# An antibody Fv against a bacterial four-helix bundle protein

## The helical surface

The binder covers a mostly helical surface of a bacterial four-helix bundle protein, where exposed leucine, isoleucine and methionine side chains lie among many charged ones.

Target: MSESLVYKKAFHFSIDIVNFYKTLLKDKKEYILSKQLLRCGTSVGANIKEALDAQSKPDFLSKMNIALKEASEVEYWLDLLKSIDYLDEKLYRDLMSQCIELNRMLSAIVKTVKCQVKQIKDFS

Starting binder: VH: EVKLDETGGGLVQPGRPMKLSCVASGFTFSDTDMNWVRQSPEKGLEWVAQIWTKKYDLETYYSDSVKGRFTISRDDSKSSVYLQMNNLRAEDMGIYYCTSDRGVLEYWGQGTLVTVSA VL: DVVMTQTPLSLPVSLGDQASISCRSSQSVDNGNGWNFLHWYLQKPGQSPKLLIYKVSKRASGVPDRFSGSGSGTDFTLKISRVEAEDLGVYFCSQDKFVIITFGGGTKLEIK

Here is the predicted structure of the unmutated complex.
Amino acid sequence: MSESLVYKKAFHFSIDIVNFYKTLLKDKKEYILSKQLLRCGTSVGANIKEALDAQSKPDFLSKMNIALKEASEVEYWLDLLKSIDYLDEKLYRDLMSQCIELNRMLSAIVKTVKCQVKQIKDFS
Amino acid sequence: EVKLDETGGGLVQPGRPMKLSCVASGFTFSDTDMNWVRQSPEKGLEWVAQIWTKKYDLETYYSDSVKGRFTISRDDSKSSVYLQMNNLRAEDMGIYYCTSDRGVLEYWGQGTLVTVSA
Amino acid sequence: DVVMTQTPLSLPVSLGDQASISCRSSQSVDNGNGWNFLHWYLQKPGQSPKLLIYKVSKRASGVPDRFSGSGSGTDFTLKISRVEAEDLGVYFCSQDKFVIITFGGGTKLEIK
């Protein structure tokens, strides 16, 4: 699993989240609930970037786990905004699909690195 | 309407190759990851291979049971995904489905039957 | 790999009954934050599998609200509140937490 590819996907997701936020601000004058989505949605990529710059595998794992937490929070805000009709089904499914894919990739990366950290401890 | 149409199955002897094709329509194929999943009475549903989009370097992943023998590929200009199967074994028998993947296996084709017998 | 175990293997029902199908995973399909990578498919006789429920409880497009999913971690349940003839077939659970996808063995819903 390539960490640079998950970052590329997360950055694309961040762009889509920002564009959706702008739409809600302009068309619905909504900026309180959608700001929560903006924060967690863009933080996924930011934490992946910090992980790529990490100087140790435990630090990398810590940052990737934060990215996982942010990606998991995205679901709540997408569901809420859909429930109040601020997010149509097509855009909801598109953003949710990207979020599901990011969660899958991050989970695989975390599993791999966690096994590597355990192996190092077992040999020391 | 989403359509996935698998072709290329049939009877093949053990150790021989076979290539499956799947033609897609009704969605933006170039934005969609693709998978092959097979189904047999003995093992049920079994994921075989995944290919990502060109935007993400056409990355591929394989189940351990087929790694080194099968190759997934795609041609976005034809909205098609392929499975090259080499050195076929009896345990590879089954119905092969192509599936669309945007975080979950959402749309499935009708499948193509692969029979491996001496 | 994550092994998915479904019970029962066969579920005979009368039309109008409530049905309940269990899926258990050999390890947690939770991402550590309450996000569960668990999905359900229905394969009607002579057809390919079709997505029914994704992410534990979210119904796919066109799926009636008599279908509901619940659970977390390693234990998941699909419920049908009032079985109709069109619901008959084989139900599969699946997980895809680590890109590698695994499926349950299936539960055949059939008329008594």
């Amino acid at each position: 699993m390539s960490e640079s590819l998950v970052y590329k996907k997360a950055f694309h997701f961040s762009i889509d989240i920002v564009n959706f936020y702008k739409t809600l601000l302009k068309d619905k004058k909504e900026y309180i609930l959608s700001k929560q989505l903006l924060r967690c949605g863009t933080s996924v990529g930011a934490n992946i970037k910090e992980a790529l710059d990490a100087q140790s595998k435990p630090d990398f794992l810590s940052k990737m786990n934060i990215a996982l937490k942010e990606a998991s929070e995205v679901e709540y805000w997408l569901d809420l905004l859909k429930s109040i009709d601020y997010l149509d089904e097509k855009l909801y499914r598109d953003l949710m699909s990207q979020c599901i894919e990011l969660n899958r990739m991050l989970s695989a990366i975390v599993k791999t690195v966690k096994c590597q950290v355990k192996q190092i401890k077992d040999f020391s | 309407e989403v359509k996935l149409d698998e072709t290329g199955g049939g009877l093949v002897q053990p150790g021989r190759p076979m290539k499956l094709s799947c033609v897609a329509s009704g969605f933006t194929f170039s934005d969609t990851d693709m998978n092959w999943v097979r189904q047999s009475p003995e093992k049920g549903l079994e994921w075989v291979a995944q290919i990502w989009t060109k935007k993400y370097d056409l990355e591929t992943y394989y189940s351990d049971s087929v790694k080194g023998r099968f190759t997934i590929s795609r041609d976005d200009s034809k909205s098609s995904v392929y499975l090259q199967m080499n050195n076929l074994r009896a345990e590879d028998m089954g119905i092969y489905y192509c599936t669309s993947d945007r975080g979950v296996l959402e749309y499935w084709g009708q499948g193509t039957l692969v029979t491996v017998s001496a | 790999d994550v092994v998915m175990t479904q019970t029962p293997l066969s579920l005979p029902v009368s039309l109008g009954d409530q049905a309940s199908i269990s899926c258990r995973s050999s390890q947690s399909v939770d991402n550590g934050n309450g996000w569960n990578f668990l999905h359900w498919y229905l394969q009607k006789p002579g057809q390919s599998p079709k997505l029914l429920i994704y992410k534990v409880s979210k119904r796919a497009s066109g799926v009636p609200d008599r279908f509901s999913g619940s659970g977390s971690g390693t234990d998941f349940t699909l419920k049908i509140s009032r079985v109709e003839a069109e619901d008959l077939g084989v139900y599969f659970c699946s997980q895809d937490k680590f890109v590698i996808i695994t499926f349950g063995g299936g539960t055949k819903l059939e008329i008594k």

Binder residues are labelled heavy or light, and unlabelled residues belong to the target. Numbering runs sequentially along each chain, not by an antibody scheme. Every structure and outcome here is computed, with nothing measured in a lab. Each design is built from, and compared with, the best one so far, called the incumbent.

## Around Ile100, Glu101 and Arg104

Q: Is it correct that a design with heavy D33M, heavy T53S and light K97R is predicted to outperform the starting binder?

A: Yes, and it becomes the incumbent. In CDR-H1, heavy Asp33 sits close to the similarly charged Glu101, whereas methionine rests against that residue. Heavy position 53 makes no lasting contact either way, and light Arg97 only grazes Arg104 and Ser107, where lysine packed against Ser107. Relief of repulsion is a plausible cause, though no substitution is isolated.

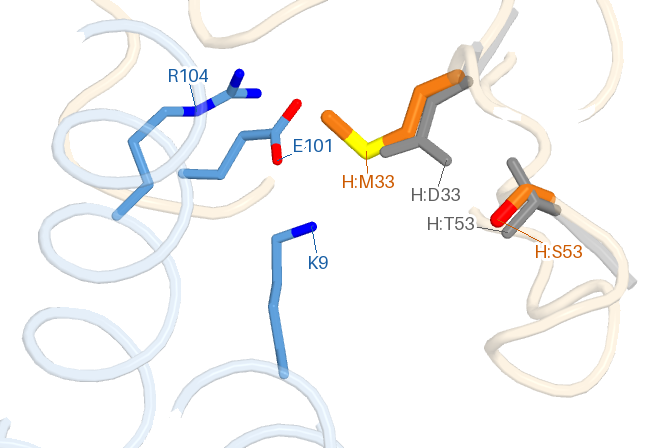
Heavy D33M and T53S near Lys9, Glu101 and Arg104, with old side chains gray, new ones orange and target residues blue. Here and below, any dashes link polar atoms that lie close in one sampled model; a bond that most other predictions lack is treated as absent in the text.

Q: Is the design with light Y54L and light I101K predicted to bind worse than the incumbent?

A: Yes, far worse. Light Tyr54, a framework residue, lies against Ile100, while light Ile101 in CDR-L3 brushes Arg104. The variant cannot be placed reliably, so its contacts are unknown. Leucine may cover Ile100 poorly, or lysine may repel Arg104.

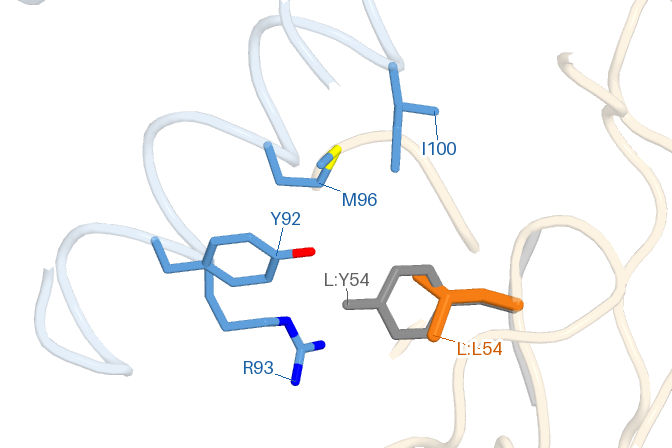
Light Y54L laid onto the earlier pose, beside Tyr92, Arg93, Met96 and Ile100.

Q: How does heavy D101L alter recognition of the target?

A: Predicted recognition improves, and the substitution is kept. This CDR-H3 position trades a salt bridge with Arg104 for packing against Glu101. Elsewhere, light Trp35 gains contact with Met96 and light Asn33 eases off Lys69. A neutral side chain probably suits the neighbourhood of Glu101 better than an acid, especially as light Asp96 still pairs with Arg104.

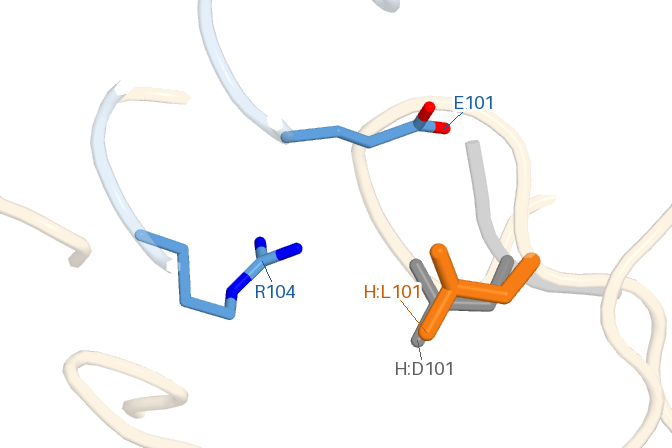
Heavy D101L with Glu101 and Arg104.

Q: Is heavy W52F with heavy L101Y better, worse or a tie?

A: Worse, by prediction. In CDR-H2, heavy Trp52 touches Met1 and Met105, but the smaller phenylalanine reaches only Met1. Heavy Tyr101 contacts Arg104 as well as Glu101, yet neighbouring heavy Arg102 and heavy Gly103 lose backbone hydrogen bonds to Ser97 and Arg104, respectively. Light Phe98 gains one to Arg104. Reduced methionine coverage or a displaced CDR-H3 could be responsible.

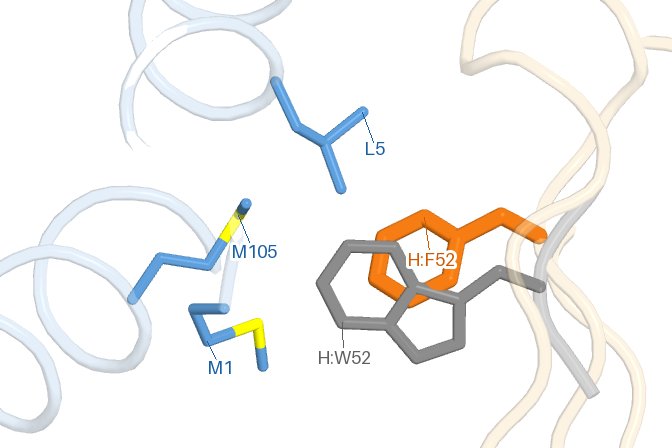
Heavy W52F with Met1, Leu5 and Met105.

Q: Is complex formation favoured or disfavoured by heavy L101I, heavy R102W and light N33W?

A: Strongly disfavoured in the prediction, with no dependable arrangement emerging. In the incumbent, heavy Leu101 meets Glu101, heavy Arg102 contacts Asp94 and Ser97, and light Asn33 skims Leu68, Lys69 and Ser72. The tryptophans may crowd these sites, and a positive charge beside Asp94 disappears, but the effects cannot be separated.

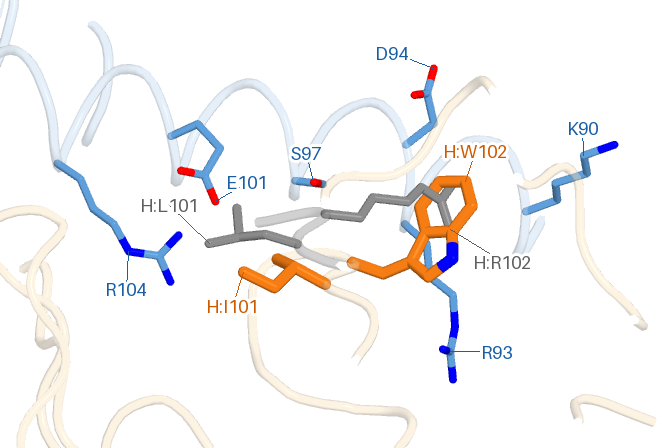
Heavy R102W and L101I near Arg93, Asp94, Ser97, Glu101 and Arg104.

Q: Is binding gained or reduced with light Y54N?

A: Predicted binding is greatly reduced, and the binder's position becomes uncertain. This substitution stands alone, so light Tyr54 itself matters. Its broad ring presumably covers the hydrophobic Ile100 as a small, polar asparagine cannot. A need for that ring also fits the earlier leucine design.

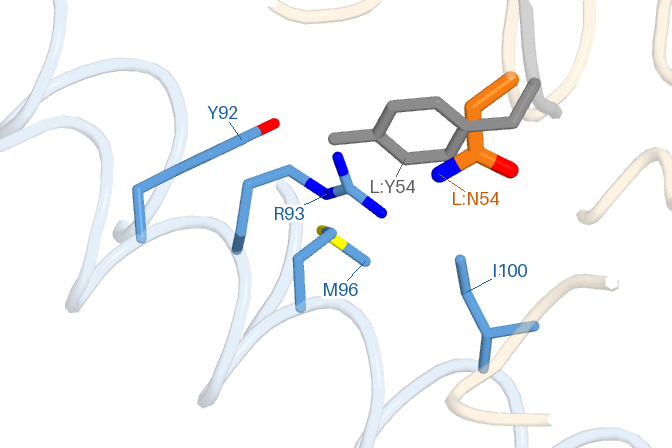
Light Y54N laid onto the earlier pose, near Tyr92, Met96 and Ile100.

## The light-chain loops and the charged rim

Q: Does a design with heavy Y56F, light K58R and light D96N outperform the incumbent?

A: No, it is predicted to underperform badly, leaving no trustworthy new contacts to inspect. Heavy Tyr56 lies along Leu5, Lys8 and Lys9. Light Lys58 forms salt bridges with Glu75 and Asp79 and hydrogen-bonds to Tyr92, while light Asp96 pairs with Arg104. Each substitution looks conservative, but together they remove a hydroxyl, reshape a positive group and neutralise the partner of Arg104. Any of these could matter.

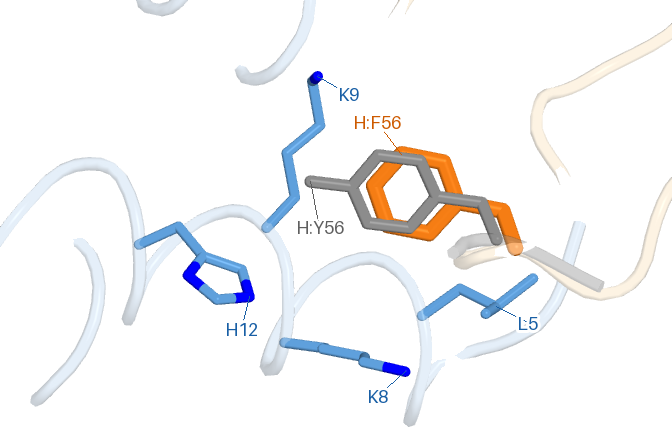
Heavy Y56F laid onto the earlier pose, with Leu5, Lys8, Lys9 and His12.

Q: Is the design with light N31E and light F37Y worse at binding than the incumbent?

A: Yes, it is computed to be much worse, with no settled placement. In CDR-L1, light Asn31 hydrogen-bonds to Asn103, and light Phe37 presses against Asn103 and Arg104. This patch may lack room for a longer, charged glutamate or an added hydroxyl.

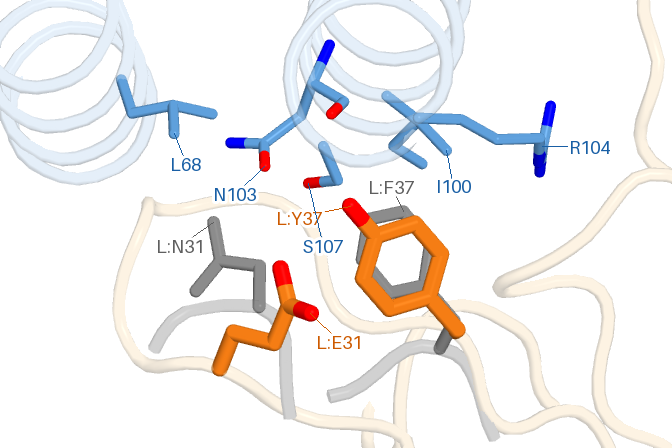
Light F37Y and N31E laid onto the earlier pose, near Ile100, Asn103 and Arg104.

Q: How do heavy K55S, light N31L and light W35Y alter recognition?

A: Modelled recognition worsens sharply, and the complex is unresolved. Before the change, heavy Lys55 touches His12, and light Trp35 hydrogen-bonds to Ser72 while spanning Glu75, Met96, Cys99, Ile100 and Asn103. Leucine's side chain cannot replace the hydrogen bond from light Asn31 to Asn103, which is one possible cause among several.

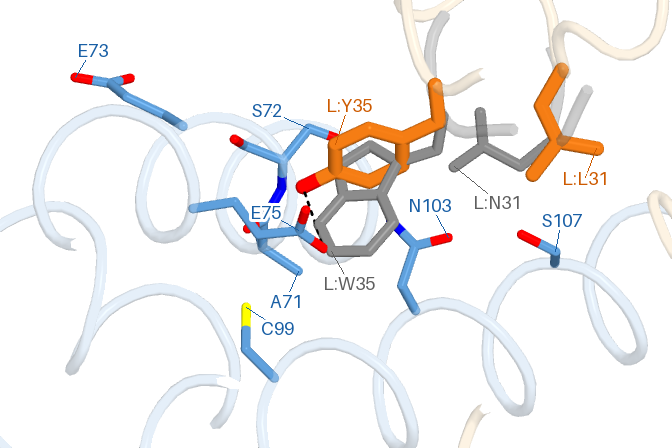
Light W35Y and N31L near Ser72, Glu75, Cys99 and Asn103.

Q: Which describes heavy R102A with heavy E106Y: better, worse or tie?

A: Worse by a wide predicted margin, with no credible docking. Alanine removes the side chain that heavy Arg102 lays against Asp94, and tyrosine cannot reproduce the salt bridge from heavy Glu106 to Arg93. CDR-H3 may depend on one or both charges.

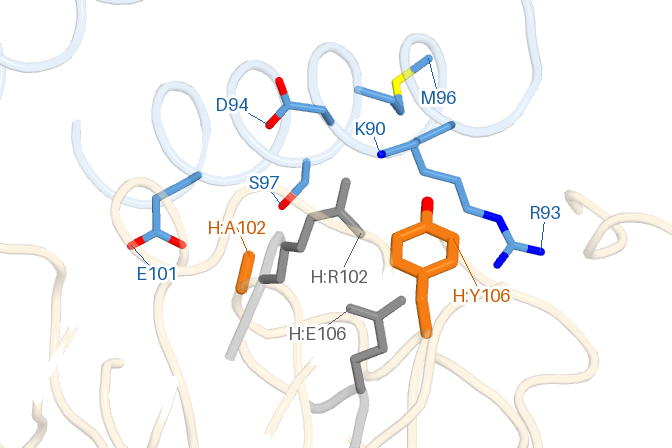
Heavy R102A and E106Y near Lys90, Arg93, Asp94 and Ser97.

## The patch between Ser72 and Ile100

Q: Do heavy D57G and light W35F favour or disfavour complex formation?

A: They are predicted to favour it, and both pass into the incumbent. Heavy position 57 only brushes Leu5 before and after. Light Phe35 retains packing against Ser72, Glu75, Cys99, Ile100 and Asn103, giving up Met96 and the hydrogen bond to Ser72. Light Asn31 now bonds to Ser72, light Asn33 meets Lys69 and heavy Met33 reaches Met105, although light Phe98 leaves Ala108. The smaller ring may let CDR-L1 settle closer, but glycine could also contribute.

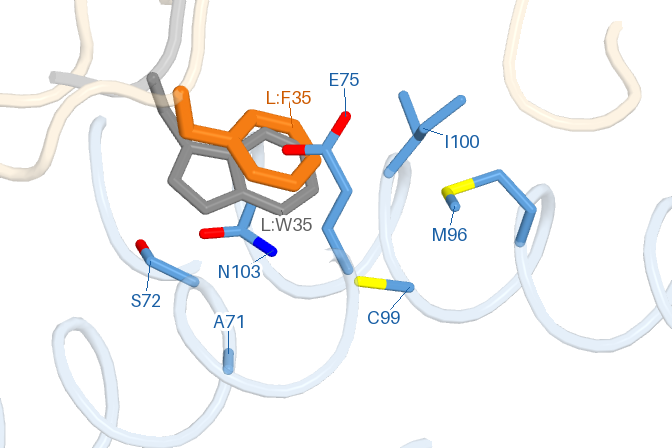
Light W35F with Ser72, Glu75, Met96, Cys99, Ile100 and Asn103.

Q: Is binding gained or reduced with light F35T and light V99W?

A: Expected binding falls steeply, and no clear binding geometry remains. Threonine is probably too small to cover the patch under light Phe35. Tryptophan may also be too bulky where light Val99, in CDR-L3, meets Arg104.

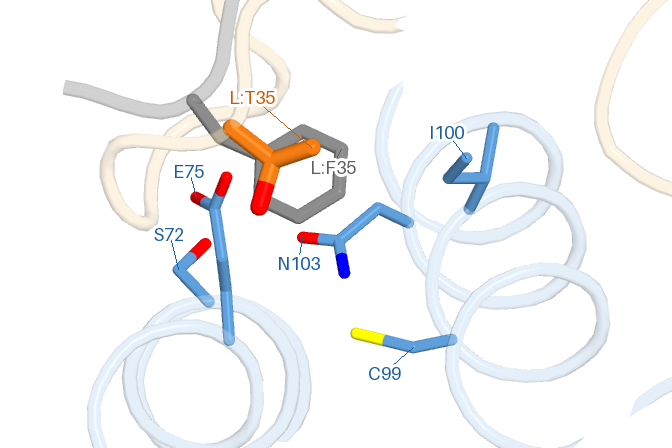
Light F35T laid onto the earlier pose, with Ser72, Glu75, Cys99, Ile100 and Asn103.

Q: Is it correct that light F35W alone outperforms the incumbent?

A: No, it is predicted to fall far behind and cannot be positioned with confidence. With heavy Gly57 present, phenylalanine is therefore preferred on this patch. Tryptophan fits here in earlier designs that have heavy Asp57, however, and the contacts do not explain so large a drop.

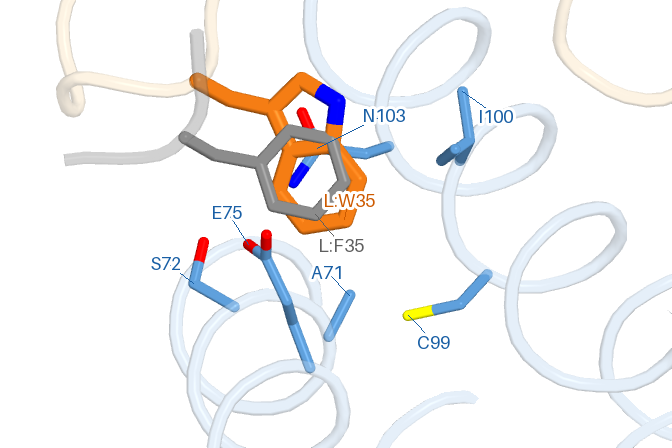
Light F35W beside Ala71, Ser72, Glu75, Cys99, Ile100 and Asn103.

Q: Is the design with heavy M33D, heavy G57D and light F35W worse than the incumbent?

A: Yes, predicted binding is worse, though the complex stays defined. Heavy Asp57 packs against Leu5, and light Trp35 hydrogen-bonds to Ser72 as light Asn31 lets go of it. Heavy Asp33 gives up Met105 and again approaches Glu101, which heavy Leu101 no longer covers. Light Arg97 also nears the positive Lys111. Repulsion plausibly contributes, in keeping with the first design.

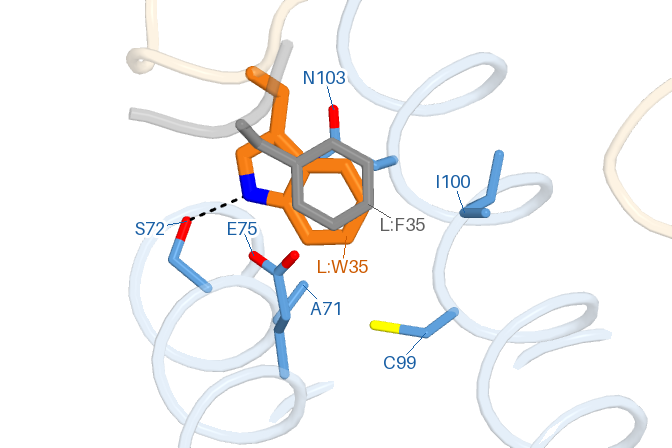
Light F35W among Ser72, Glu75, Cys99, Ile100 and Asn103.

## Polar contacts at Arg93, Arg104 and Lys69

Q: How do heavy K55G, heavy E106D and light D96S alter recognition?

A: Predicted recognition becomes far poorer, with no reliable fit. Heavy Lys55 has only glancing contact with Lys8 and His12, but heavy Glu106 and light Asp96 form salt bridges with Arg93 and Arg104, respectively. Shortening one acid and removing the other are the likelier causes, although glycine could also loosen CDR-H2.

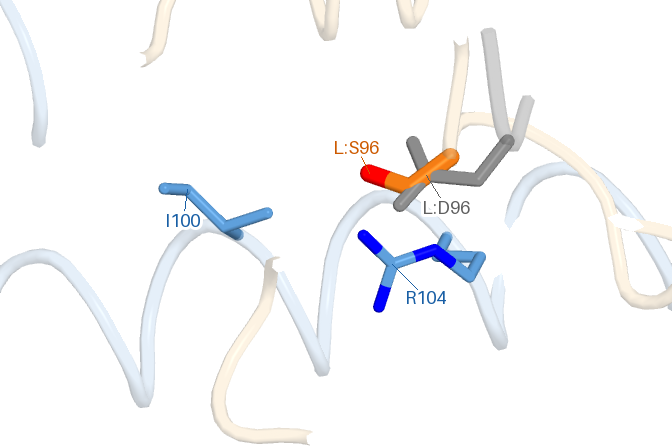
Light D96S laid onto the earlier pose, with Ile100 and Arg104.

Q: Is light N33D better, worse or a tie?

A: Much worse, as computed, and the binder's orientation is left in doubt. Light Asn33 rests against Lys69 and Ser72. Aspartate has nearly the same shape and might be expected to attract Lys69, so these contacts do not explain the result. The cost of partly burying a charge is one possibility.

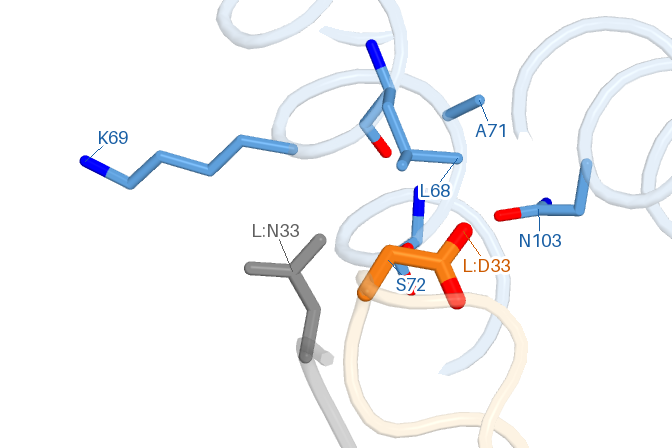
Light N33D laid onto the earlier pose, near Leu68, Lys69 and Ser72.

## The whole interface

The best design carries heavy D33M, T53S, D57G and D101L with light W35F and K97R. It is predicted to bind far better than the starting binder, through a confidently modelled interface.

Final binder: VH: EVKLDETGGGLVQPGRPMKLSCVASGFTFSDTMMNWVRQSPEKGLEWVAQIWSKKYGLETYYSDSVKGRFTISRDDSKSSVYLQMNNLRAEDMGIYYCTSLRGVLEYWGQGTLVTVSA VL: DVVMTQTPLSLPVSLGDQASISCRSSQSVDNGNGFNFLHWYLQKPGQSPKLLIYKVSKRASGVPDRFSGSGSGTDFTLKISRVEAEDLGVYFCSQDRFVIITFGGGTKLEIK

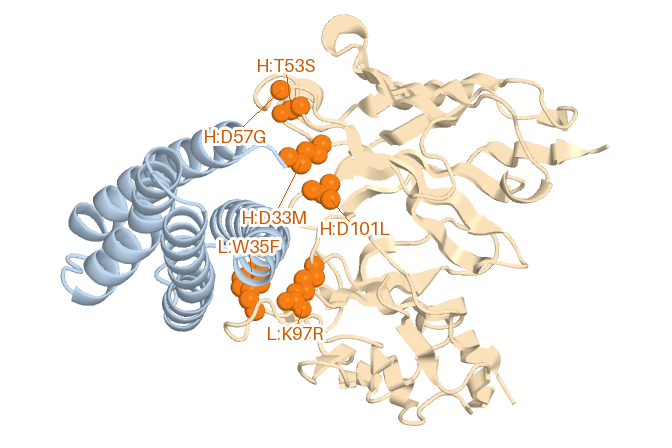
The final complex, with the target pale blue, the binder pale orange and side chains that differ from the start as orange spheres.

Near Glu101 and Met105, the predictions favour hydrophobic side chains over acids: leucine at heavy 101 and, less certainly, methionine at heavy 33. Over Ile100 they favour aromatic rings, specifically light Tyr54 and, in the final background, light Phe35. Beside Lys69 they prefer neutral light Asn33 to aspartate.

Evidence from combined substitutions is weaker. It supports keeping heavy Trp52 against the target's methionines, light Asn31 and light Phe37 at Asn103, and heavy Arg102 along Ser97. It also supports complementary charges: light Asp96 for Arg104, heavy Glu106 for Arg93, and light Lys58 for Glu75 and Asp79.

The predictions argue against placing acids beside Glu101, stripping the rings from Ile100, adding bulky tryptophans to the contact loops, or assuming that a conservative substitution at a polar contact is harmless.